The target was a DUF3168 domain-containing protein from Hyphomicrobiales.

Target sequence: MTNLATRDAVKALVAALQSDTALGAFTITDRPARPSALPHIRVGPVSEEPWSTGTSNGAKLSVSLALTSRSGSFSLLVDAADAIAALLETPLTITAATSVVQRLTTTRFAHEPSGNLERATLSVALLIDLGDAP

Starting minibinder sequence: SIEVELKLPKKDKDNEYQEIYKEQVINLVLKNKNKIHSVKVEKGDKELKIYKDGDFIIAKLKLKNGKEKAVKGSALDEEKIRKKLEELFDELLQ

Predicted starting complex, target first:
């Protein structure tokens, strides 16, 4: 039942990321980064749990974003995380649903010396109101 | 909340990134004082941890002999705490 809400919410998030000019340097996909596609944002995985208030049908989503860039570009990932946080201040346009909460909950930066990669792992919390179910 | 975990190269021959990371980490901490959960930066056997305790920023450097140095400063006096963080970070990088 909530599978359609998850798909539509993720689609809205991907569209918002892809249209944000501050993220223009990034290739944004739902698949692992290829070496030739850095810097890169991978959208997913997503965890979903039901959320309801007795009269309201909804879902709580946690969407992982994995940002990857080459070494020496830590500020690129910090700037991207700031841009994503700012993007989430505007409600996502989700088909047949309303985003009640959009929040960047955790941001973890890591450097991998052996791989010459910088990584940021972000968690995005979405609280989605689906309205009445038929 | 913000977490940082950096493992810097043990040898100094690739140190062009170390000064960049020092500047960026300290700027991140000071810009996001209300959101910082933990910062950990490692180089060889040394470990620097930065965190917030109320209105104070605390940084602890664990040296390779097991000894620990700590600095503490008001989050409201950014110039003073920045200087302390820079000095401790420089010792990490030595």
């Amino acid at each position: 039942m909530t599978n359609l809400a998850t798909r539509d919410a993720v689609k809205a998030l991907v569209a918002a990321l892809q249209s944000d000019t501050a993220l223009g340097a990034f290739t944004i996909t739902d698949r692992p980064a290829r070496p030739s596609a850095l810097p890169h944002i991978r959208v997913g995985p997503v965890s979903e749990e039901p959320w309801s208030t007795g009269t309201s049908n909804g879902a709580k989503l946690s969407v992982s974003l994995a940002l990857t860039s080459r070494s020496g570009s830590f500020s690129l990932l910090v700037d991207a995380a700031d841009a994503i946080a700012a993007l989430l201040e505007t409600p996502l346009t989700i088909t047949a649903a309303t985003s009640v909460v959009q929040r960047l909950t955790t941001t973890r930066f890591a450097h991998e010396p052996s791989g010459n990669l910088e990584r940021a792992t972000l968690s995005v919390a979405l609280l989605i109101d689906l309205g009445d179910a038929p | 909340s913000i977490e940082v975990e950096l493992k810097l190269p043990k040898k100094d021959k690739d140190n062009e990134y170390q000064e960049i990371y020092k500047e960026q980490v300290i700027n991140l901490v000071l810009k996001n004082k209300n959101k910082i959960h933990s910062v950990k930066v490692e180089k060889g056997d040394k470990e620097l941890k930065i965190y917030k305790d109320g209105d104070f920023i605390i940084a602890k450097l664990k040296l390779k002999n097991g000894k620990e140095k700590a600095v503490k400063g008001s989050a409201l006096d950014e110039e003073k705490i920045r200087k302390k963080l820079e000095e401790l970070f420089d010792e990490l990088l030595q």

All structures were computed and every effect was inferred by comparing predicted interfaces; nothing was measured.

After p.Ile2Lys, the binder was predicted to bind more loosely than the starting design, which served as the baseline. Ile2, in the binder's first strand, had rested against target Phe109, whereas the mutant could not be placed reliably on the target. A charged lysine was probably a poor replacement for a branched hydrocarbon beside an aromatic ring. Isoleucine was retained.

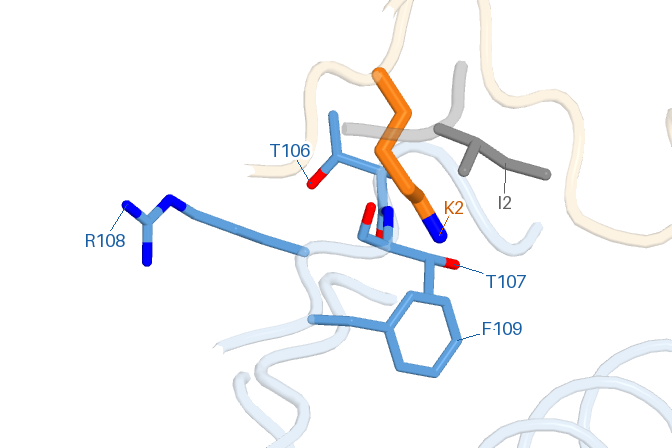
The p.Ile2Lys mutant laid onto the baseline pose, with the old side chain gray, the new one orange, and target Thr106, Thr107, Arg108 and Phe109 blue. These views use one predicted model apiece and draw its polar contacts as dashes; a bond that most other predictions lack is treated as absent in the text.

The substitution p.Tyr21Leu, applied to the binder's first helix, yielded predicted binding equivalent to the baseline. Tyr21 had touched target Phe74, His111 and Glu118, hydrogen-bonding to the latter two. Leucine kept only the Phe74 contact, but binder Tyr17 gained a hydrogen bond to Glu118 and binder Val25 reached Phe74. These neighbors may have made up the loss, and the baseline stood.

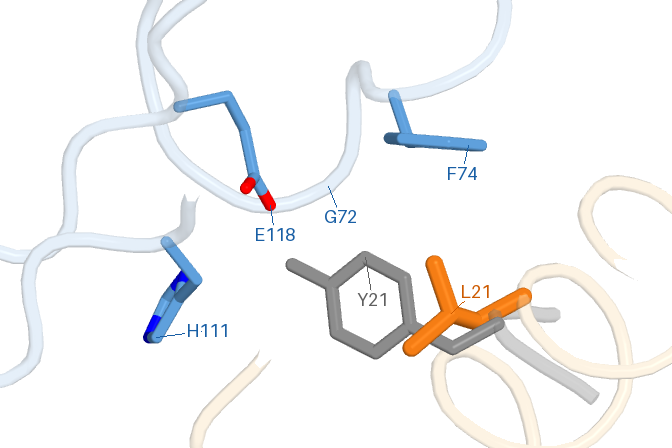
The p.Tyr21Leu site with target Gly72, Phe74, His111 and Glu118.

It seemed that p.Glu5Tyr with p.Lys7Phe left predicted affinity lower. In the binder's strand, Glu5 had formed a salt bridge with target Arg108 and a backbone hydrogen bond with Phe109, while Lys7 only grazed target His111 and Pro113. The mutant had no dependable placement and was set aside. Loss of the charge pair was a plausible cause, although the two effects were not separated.

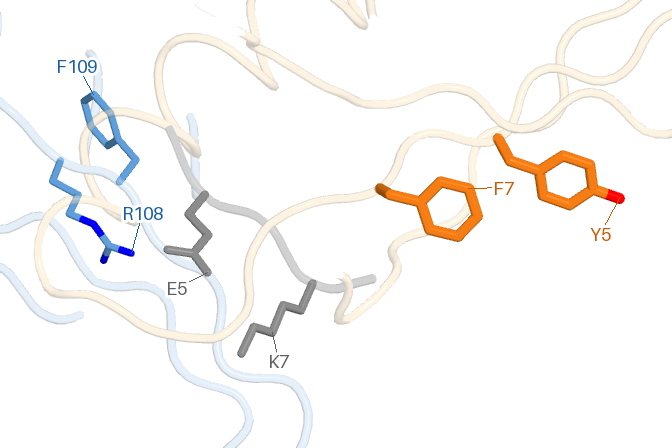
The p.Glu5Tyr and p.Lys7Phe mutant laid onto the baseline pose, with target Arg108 and Phe109.

After p.Ile2Glu and p.Gln24Val, the binder was expected to hold the target more loosely. The first put a charge where isoleucine had met target Phe109. The second removed a helix glutamine that lay against target Phe74 and Ser75 and hydrogen-bonded to the Ser75 backbone. No convincing complex emerged, and neither was kept. The result again suggested that charge did not suit position 2, though valine may have contributed.

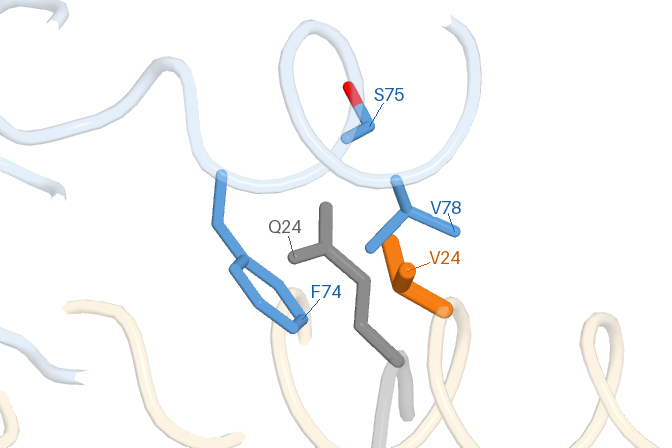
The p.Gln24Val site with target Phe74, Ser75 and Val78.

Together, p.Glu3Gln, p.Leu6Val and p.Tyr21His yielded a binder modelled as looser. They neutralized a strand residue beside target Arg108, shortened another that touched target Ala110 and His111, and replaced the helix tyrosine with a smaller ring. The mutant's position was too uncertain to show which change mattered, and all were dropped.

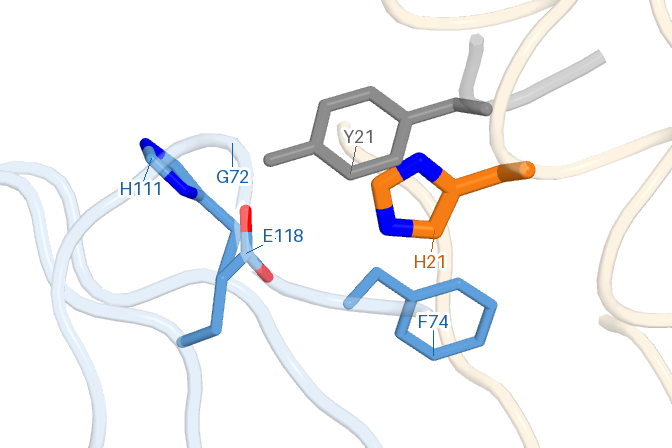
The p.Tyr21His site with target Gly72, Phe74, His111 and Glu118.

It appeared that p.Tyr17Gln with p.Leu28Trp lowered the computed affinity. On the binder's helix, Tyr17 had covered the target loop at Ser71 and Gly72, and Leu28 had fitted against target Val78 and Phe109. Tryptophan may have been too bulky for that hydrophobic patch, or glutamine a poor cover for the loop. No reliable structure was available to decide, and the baseline was unchanged.

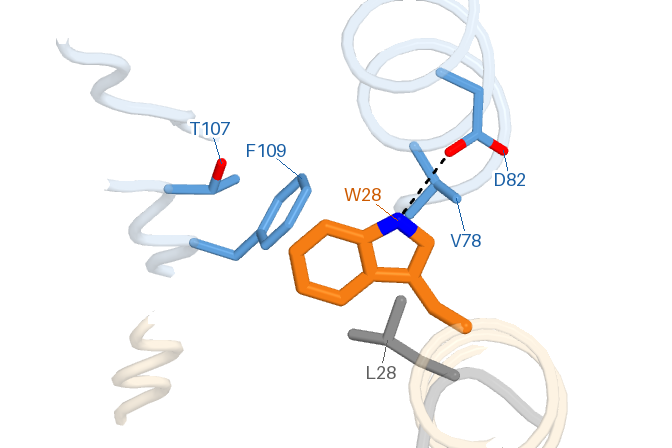
The p.Leu28Trp site with target Val78, Asp82, Thr107 and Phe109.

After p.Leu6Ile, the binder was predicted to bind more tightly. Leucine had contacted target Ala110 and His111; isoleucine kept only His111, and binder Glu5 lost its packing against target Arg108 while keeping the salt bridge. The contacts therefore did not explain the gain, although isoleucine's beta-branched side chain generally favors a strand conformation. This mutant became the baseline.

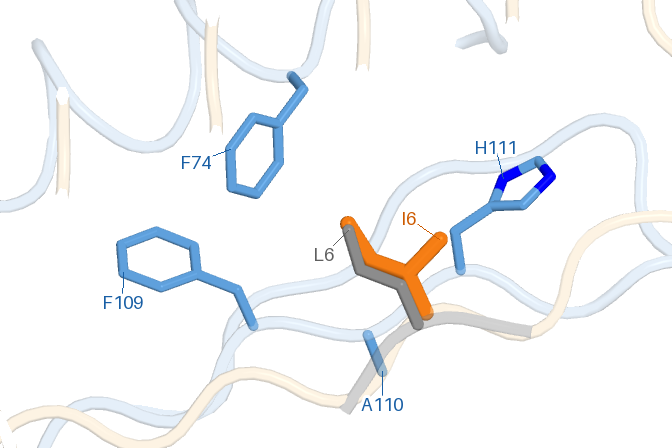
The p.Leu6Ile site with target Phe74, Phe109, Ala110 and His111.

Applied to this binder, p.Glu5Leu yielded weaker predicted binding. Glu5 had paired its charge with target Arg108 and its backbone with target Phe109 and His111, but the mutant found no well-defined position. Because leucine could still offer the same backbone groups, the loss pointed to the salt bridge as a support for this arrangement. Glutamate stayed.

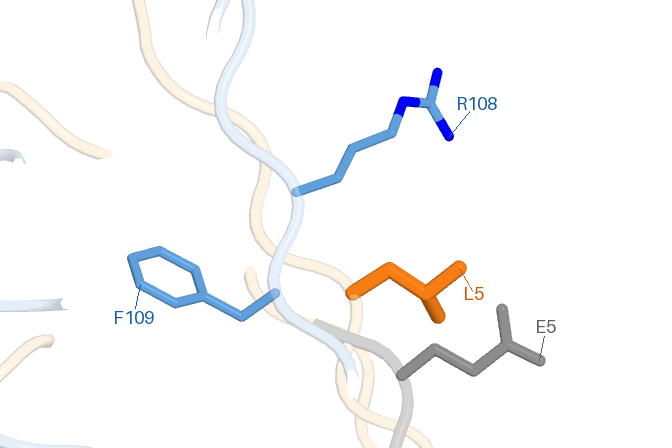
The p.Glu5Leu site with target Arg108 and Phe109.

It seemed that p.Lys31Arg left predicted affinity about where it was. At this position in the binder's helix, both lysine and arginine formed a salt bridge with target Asp82. Either positive group apparently served, and the baseline kept its lysine.

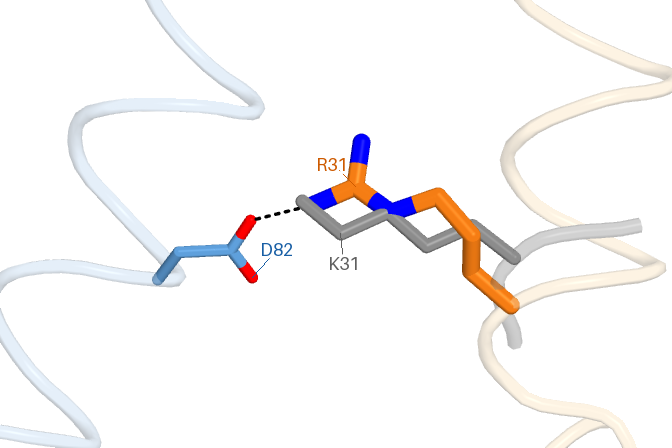
The p.Lys31Arg site with target Asp82.

After p.Ser1Leu and p.Gln24Thr, the binder was expected to bind more tightly. Leu1 preserved serine's backbone hydrogen bonds to target Thr105 and Thr107. Thr24 kept glutamine's contacts with target Phe74 and Ser75 and added Val78, while binder Lys7 lost contact with target Pro113. Threonine's methyl group may have suited the hydrophobic surface of the target helix, but neither substitution was tested alone. Both entered the baseline.

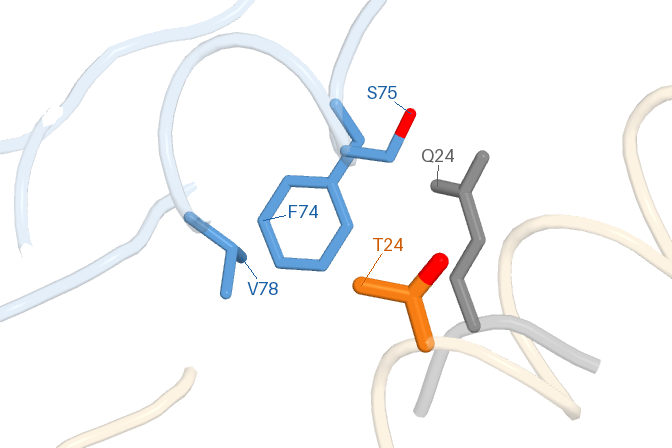
The p.Gln24Thr site with target Phe74, Ser75 and Val78.

The substitution p.Glu3Met, applied to the new baseline, yielded a binder predicted to be far looser. Glu3 had made backbone hydrogen bonds with target Thr107 and Phe109, and had both lain along Arg108 and formed a salt bridge with it. With methionine, no trustworthy complex was obtained. The charge pair probably helped hold the strand in this alignment, and the mutant was discarded.

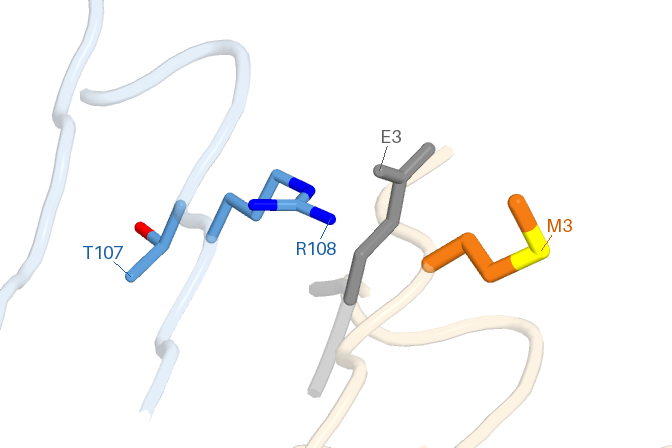
The p.Glu3Met mutant laid onto the baseline pose, with target Thr107 and Arg108.

It appeared that p.Pro9Glu with p.Tyr21Leu left computed affinity essentially unchanged. Glu9, in a binder loop, touched target Pro113 as proline had. Leu21 again kept target Phe74 but gave up His111 and Glu118, and this time binder Tyr17 packed against and hydrogen-bonded to His111, perhaps in compensation. Binder Lys7 also moved from target Glu112 to Pro113. Neither substitution was carried forward.

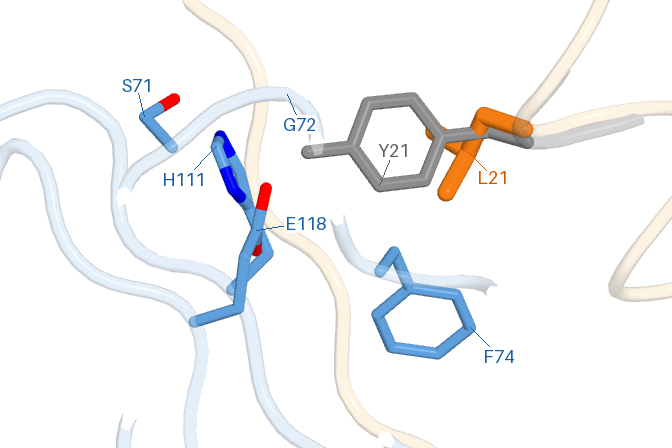
The p.Tyr21Leu site with target Ser71, Gly72, Phe74, His111 and Glu118.

After p.Leu1Met, p.Tyr17Ile and p.Thr24Gly, the binder was modelled as binding more loosely. Met1 had no stable partner, Ile17 met target His111 instead of Gly72, and Gly24 merely brushed target Phe74. The binder also shifted: its Glu5 backbone bonded to target Thr107, and its Ile6 reached target Phe109 as Ile2 and Glu3 let go of it. Lost helix packing may have contributed, but the causes were entangled. The baseline stood.

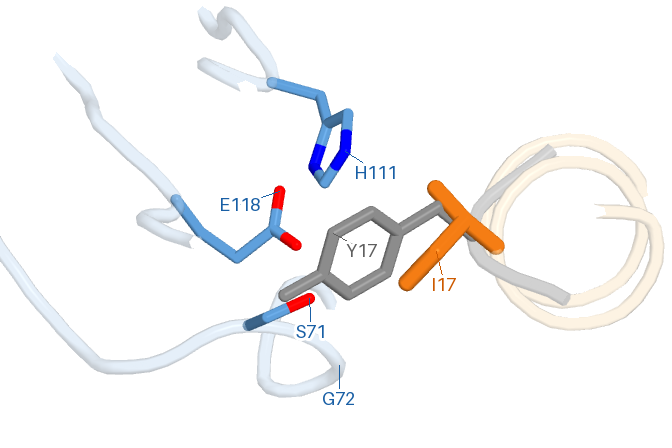
The p.Tyr17Ile site, with the old binder laid onto the new pose beside target Ser71, Gly72, His111 and Glu118.

Applied together, p.Leu8His and p.Tyr17Ala yielded much weaker predicted binding. Leu8, in a binder loop, had only skimmed target His111 and Pro113, while Tyr17 had leaned on target Gly72. The mutant could not be positioned with any certainty and was dropped. Such modest contacts hardly explained so large a loss; the two residues may also have supported the binder's own fold.

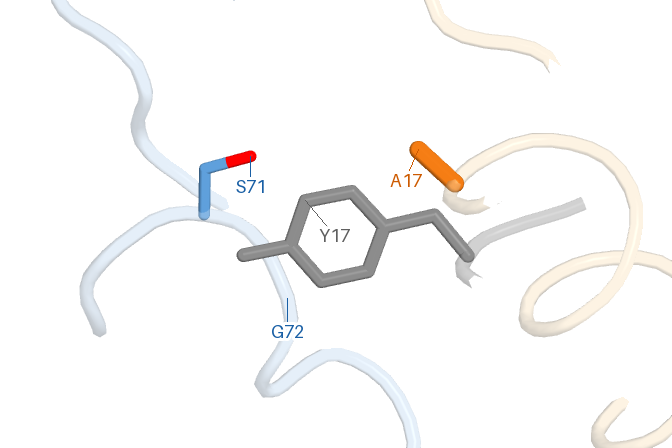
The p.Tyr17Ala site with target Ser71 and Gly72.

It seemed that p.Glu3Met, p.Glu5Tyr and p.Val25Ile together left predicted affinity far higher. The binder's strand slid two residues along the target's. Met3 took over the backbone hydrogen bonds to target Thr105 and Thr107 from Leu1. Tyr5 assumed Glu3's former bonds to target Thr107 and Phe109 and lay against Arg108, while binder Lys7 gained a backbone bond to Phe109. Binder Ile2 moved from target Phe109 to Leu104, and binder Ile6 now met Phe109. In the helix, Ile25 pressed against target Phe74, which valine had scarcely reached.

A two-residue slide keeps a strand's side chains on the same face while changing their partners. This may explain why methionine, harmful alone, was now accommodated: it no longer faced target Arg108, whose flat, positively charged group could suit the tyrosine ring. No single substitution could take the credit, and all three entered the baseline.

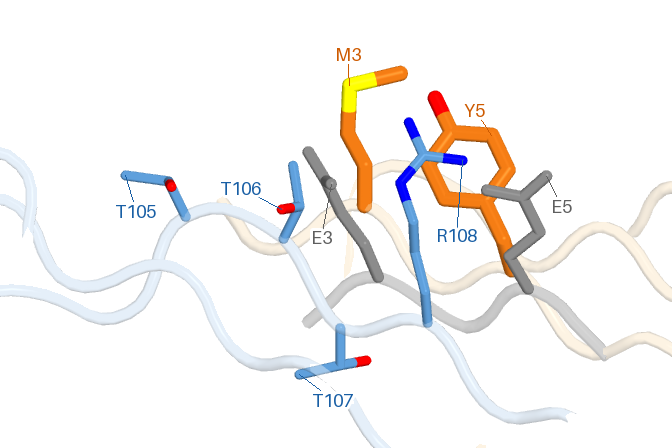
The p.Glu5Tyr and p.Glu3Met sites, with the old binder laid onto the new pose beside target Thr105, Thr106, Thr107 and Arg108.

After p.Tyr5Glu and p.Thr24Gln, the binder was predicted to bind far more loosely. Both restored starting residues, removing the ring beside target Arg108 and the threonine against target Phe74, Ser75 and Val78. No clear binding arrangement remained, and both were rejected. Glutamate's earlier value may have depended on the old strand alignment, although the change at position 24 could also have caused the loss.

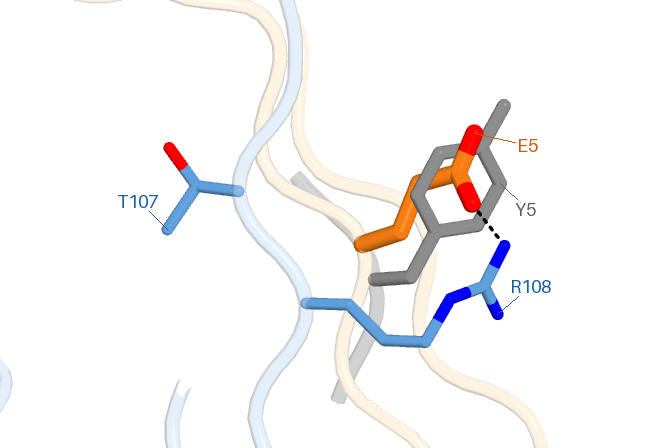
The p.Tyr5Glu site with target Thr107 and Arg108.

The pair p.Ile6Asn and p.Asn32Val, applied to the same baseline, yielded a binder expected to be much looser. Ile6 had nestled against target Phe74 and Phe109, whereas Asn32, in a binder loop, had made only glancing contact with target Asp82. The mutant lacked a credible placement and was not kept. A polar amide against two aromatic rings was the likelier cause, though it was not tested separately.

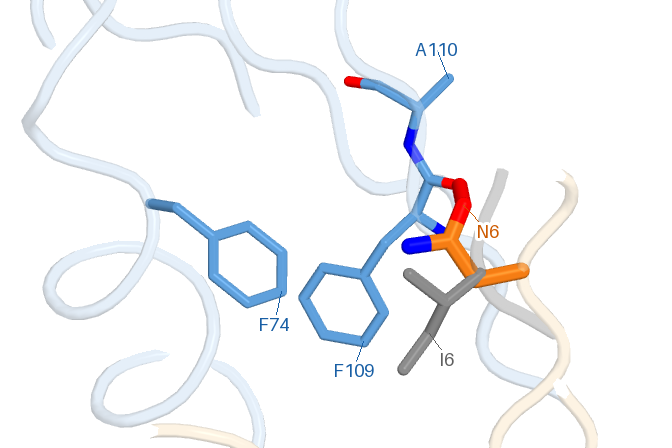
The p.Ile6Asn site with target Phe74, Phe109 and Ala110.

The best design thus carried p.Ser1Leu, p.Glu3Met, p.Glu5Tyr, p.Leu6Ile, p.Gln24Thr and p.Val25Ile, and was predicted to bind far better than the start, through a confidently modelled interface.

Final sequence: LIMVYIKLPKKDKDNEYQEIYKETIINLVLKNKNKIHSVKVEKGDKELKIYKDGDFIIAKLKLKNGKEKAVKGSALDEEKIRKKLEELFDELLQ

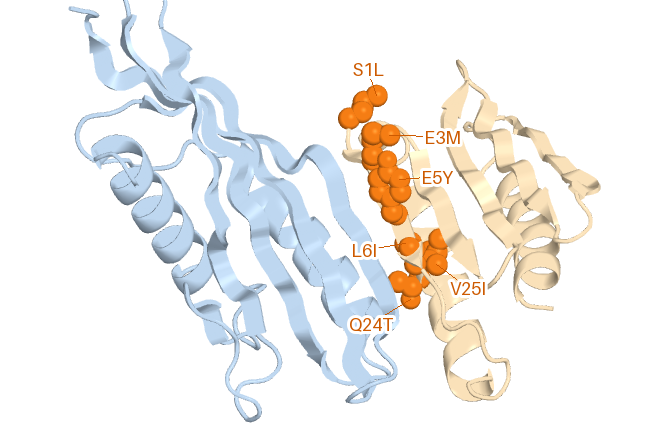
The whole final complex, with the target pale blue, the binder pale orange, and side chains that differ from the start as orange spheres.

Overall, the predictions favored a binder strand whose backbone, at positions 3, 5 and 7, paired with target Thr105, Thr107 and Phe109. Between those positions they favored branched hydrophobic side chains: Ile2 against target Leu104 and Thr106, Val4 against Phe109, and Ile6 against Phe74 and Phe109. Target Arg108 was served by glutamates in the original alignment and by tyrosine at position 5 in the preferred one, so the best side chain appeared to depend on how the strands lined up.

On the binder's helix, the predictions favored close, largely nonpolar packing of Thr24, Ile25 and Leu28 over the patch formed by target Phe74 and Val78, with Tyr17 covering the target's Ser71 and Gly72. In the earlier pose, position 21 accepted tyrosine or leucine and position 31 lysine or arginine; in the final one, binder Lys35 formed a salt bridge with target Glu89. The predictions argued against a charge at position 2 and against removing a partner of Arg108 on its own. Less certainly, because these changes came in combinations, they also disfavored a polar residue at 6, loss of the ring at 17, glycine at 24 and tryptophan at 28.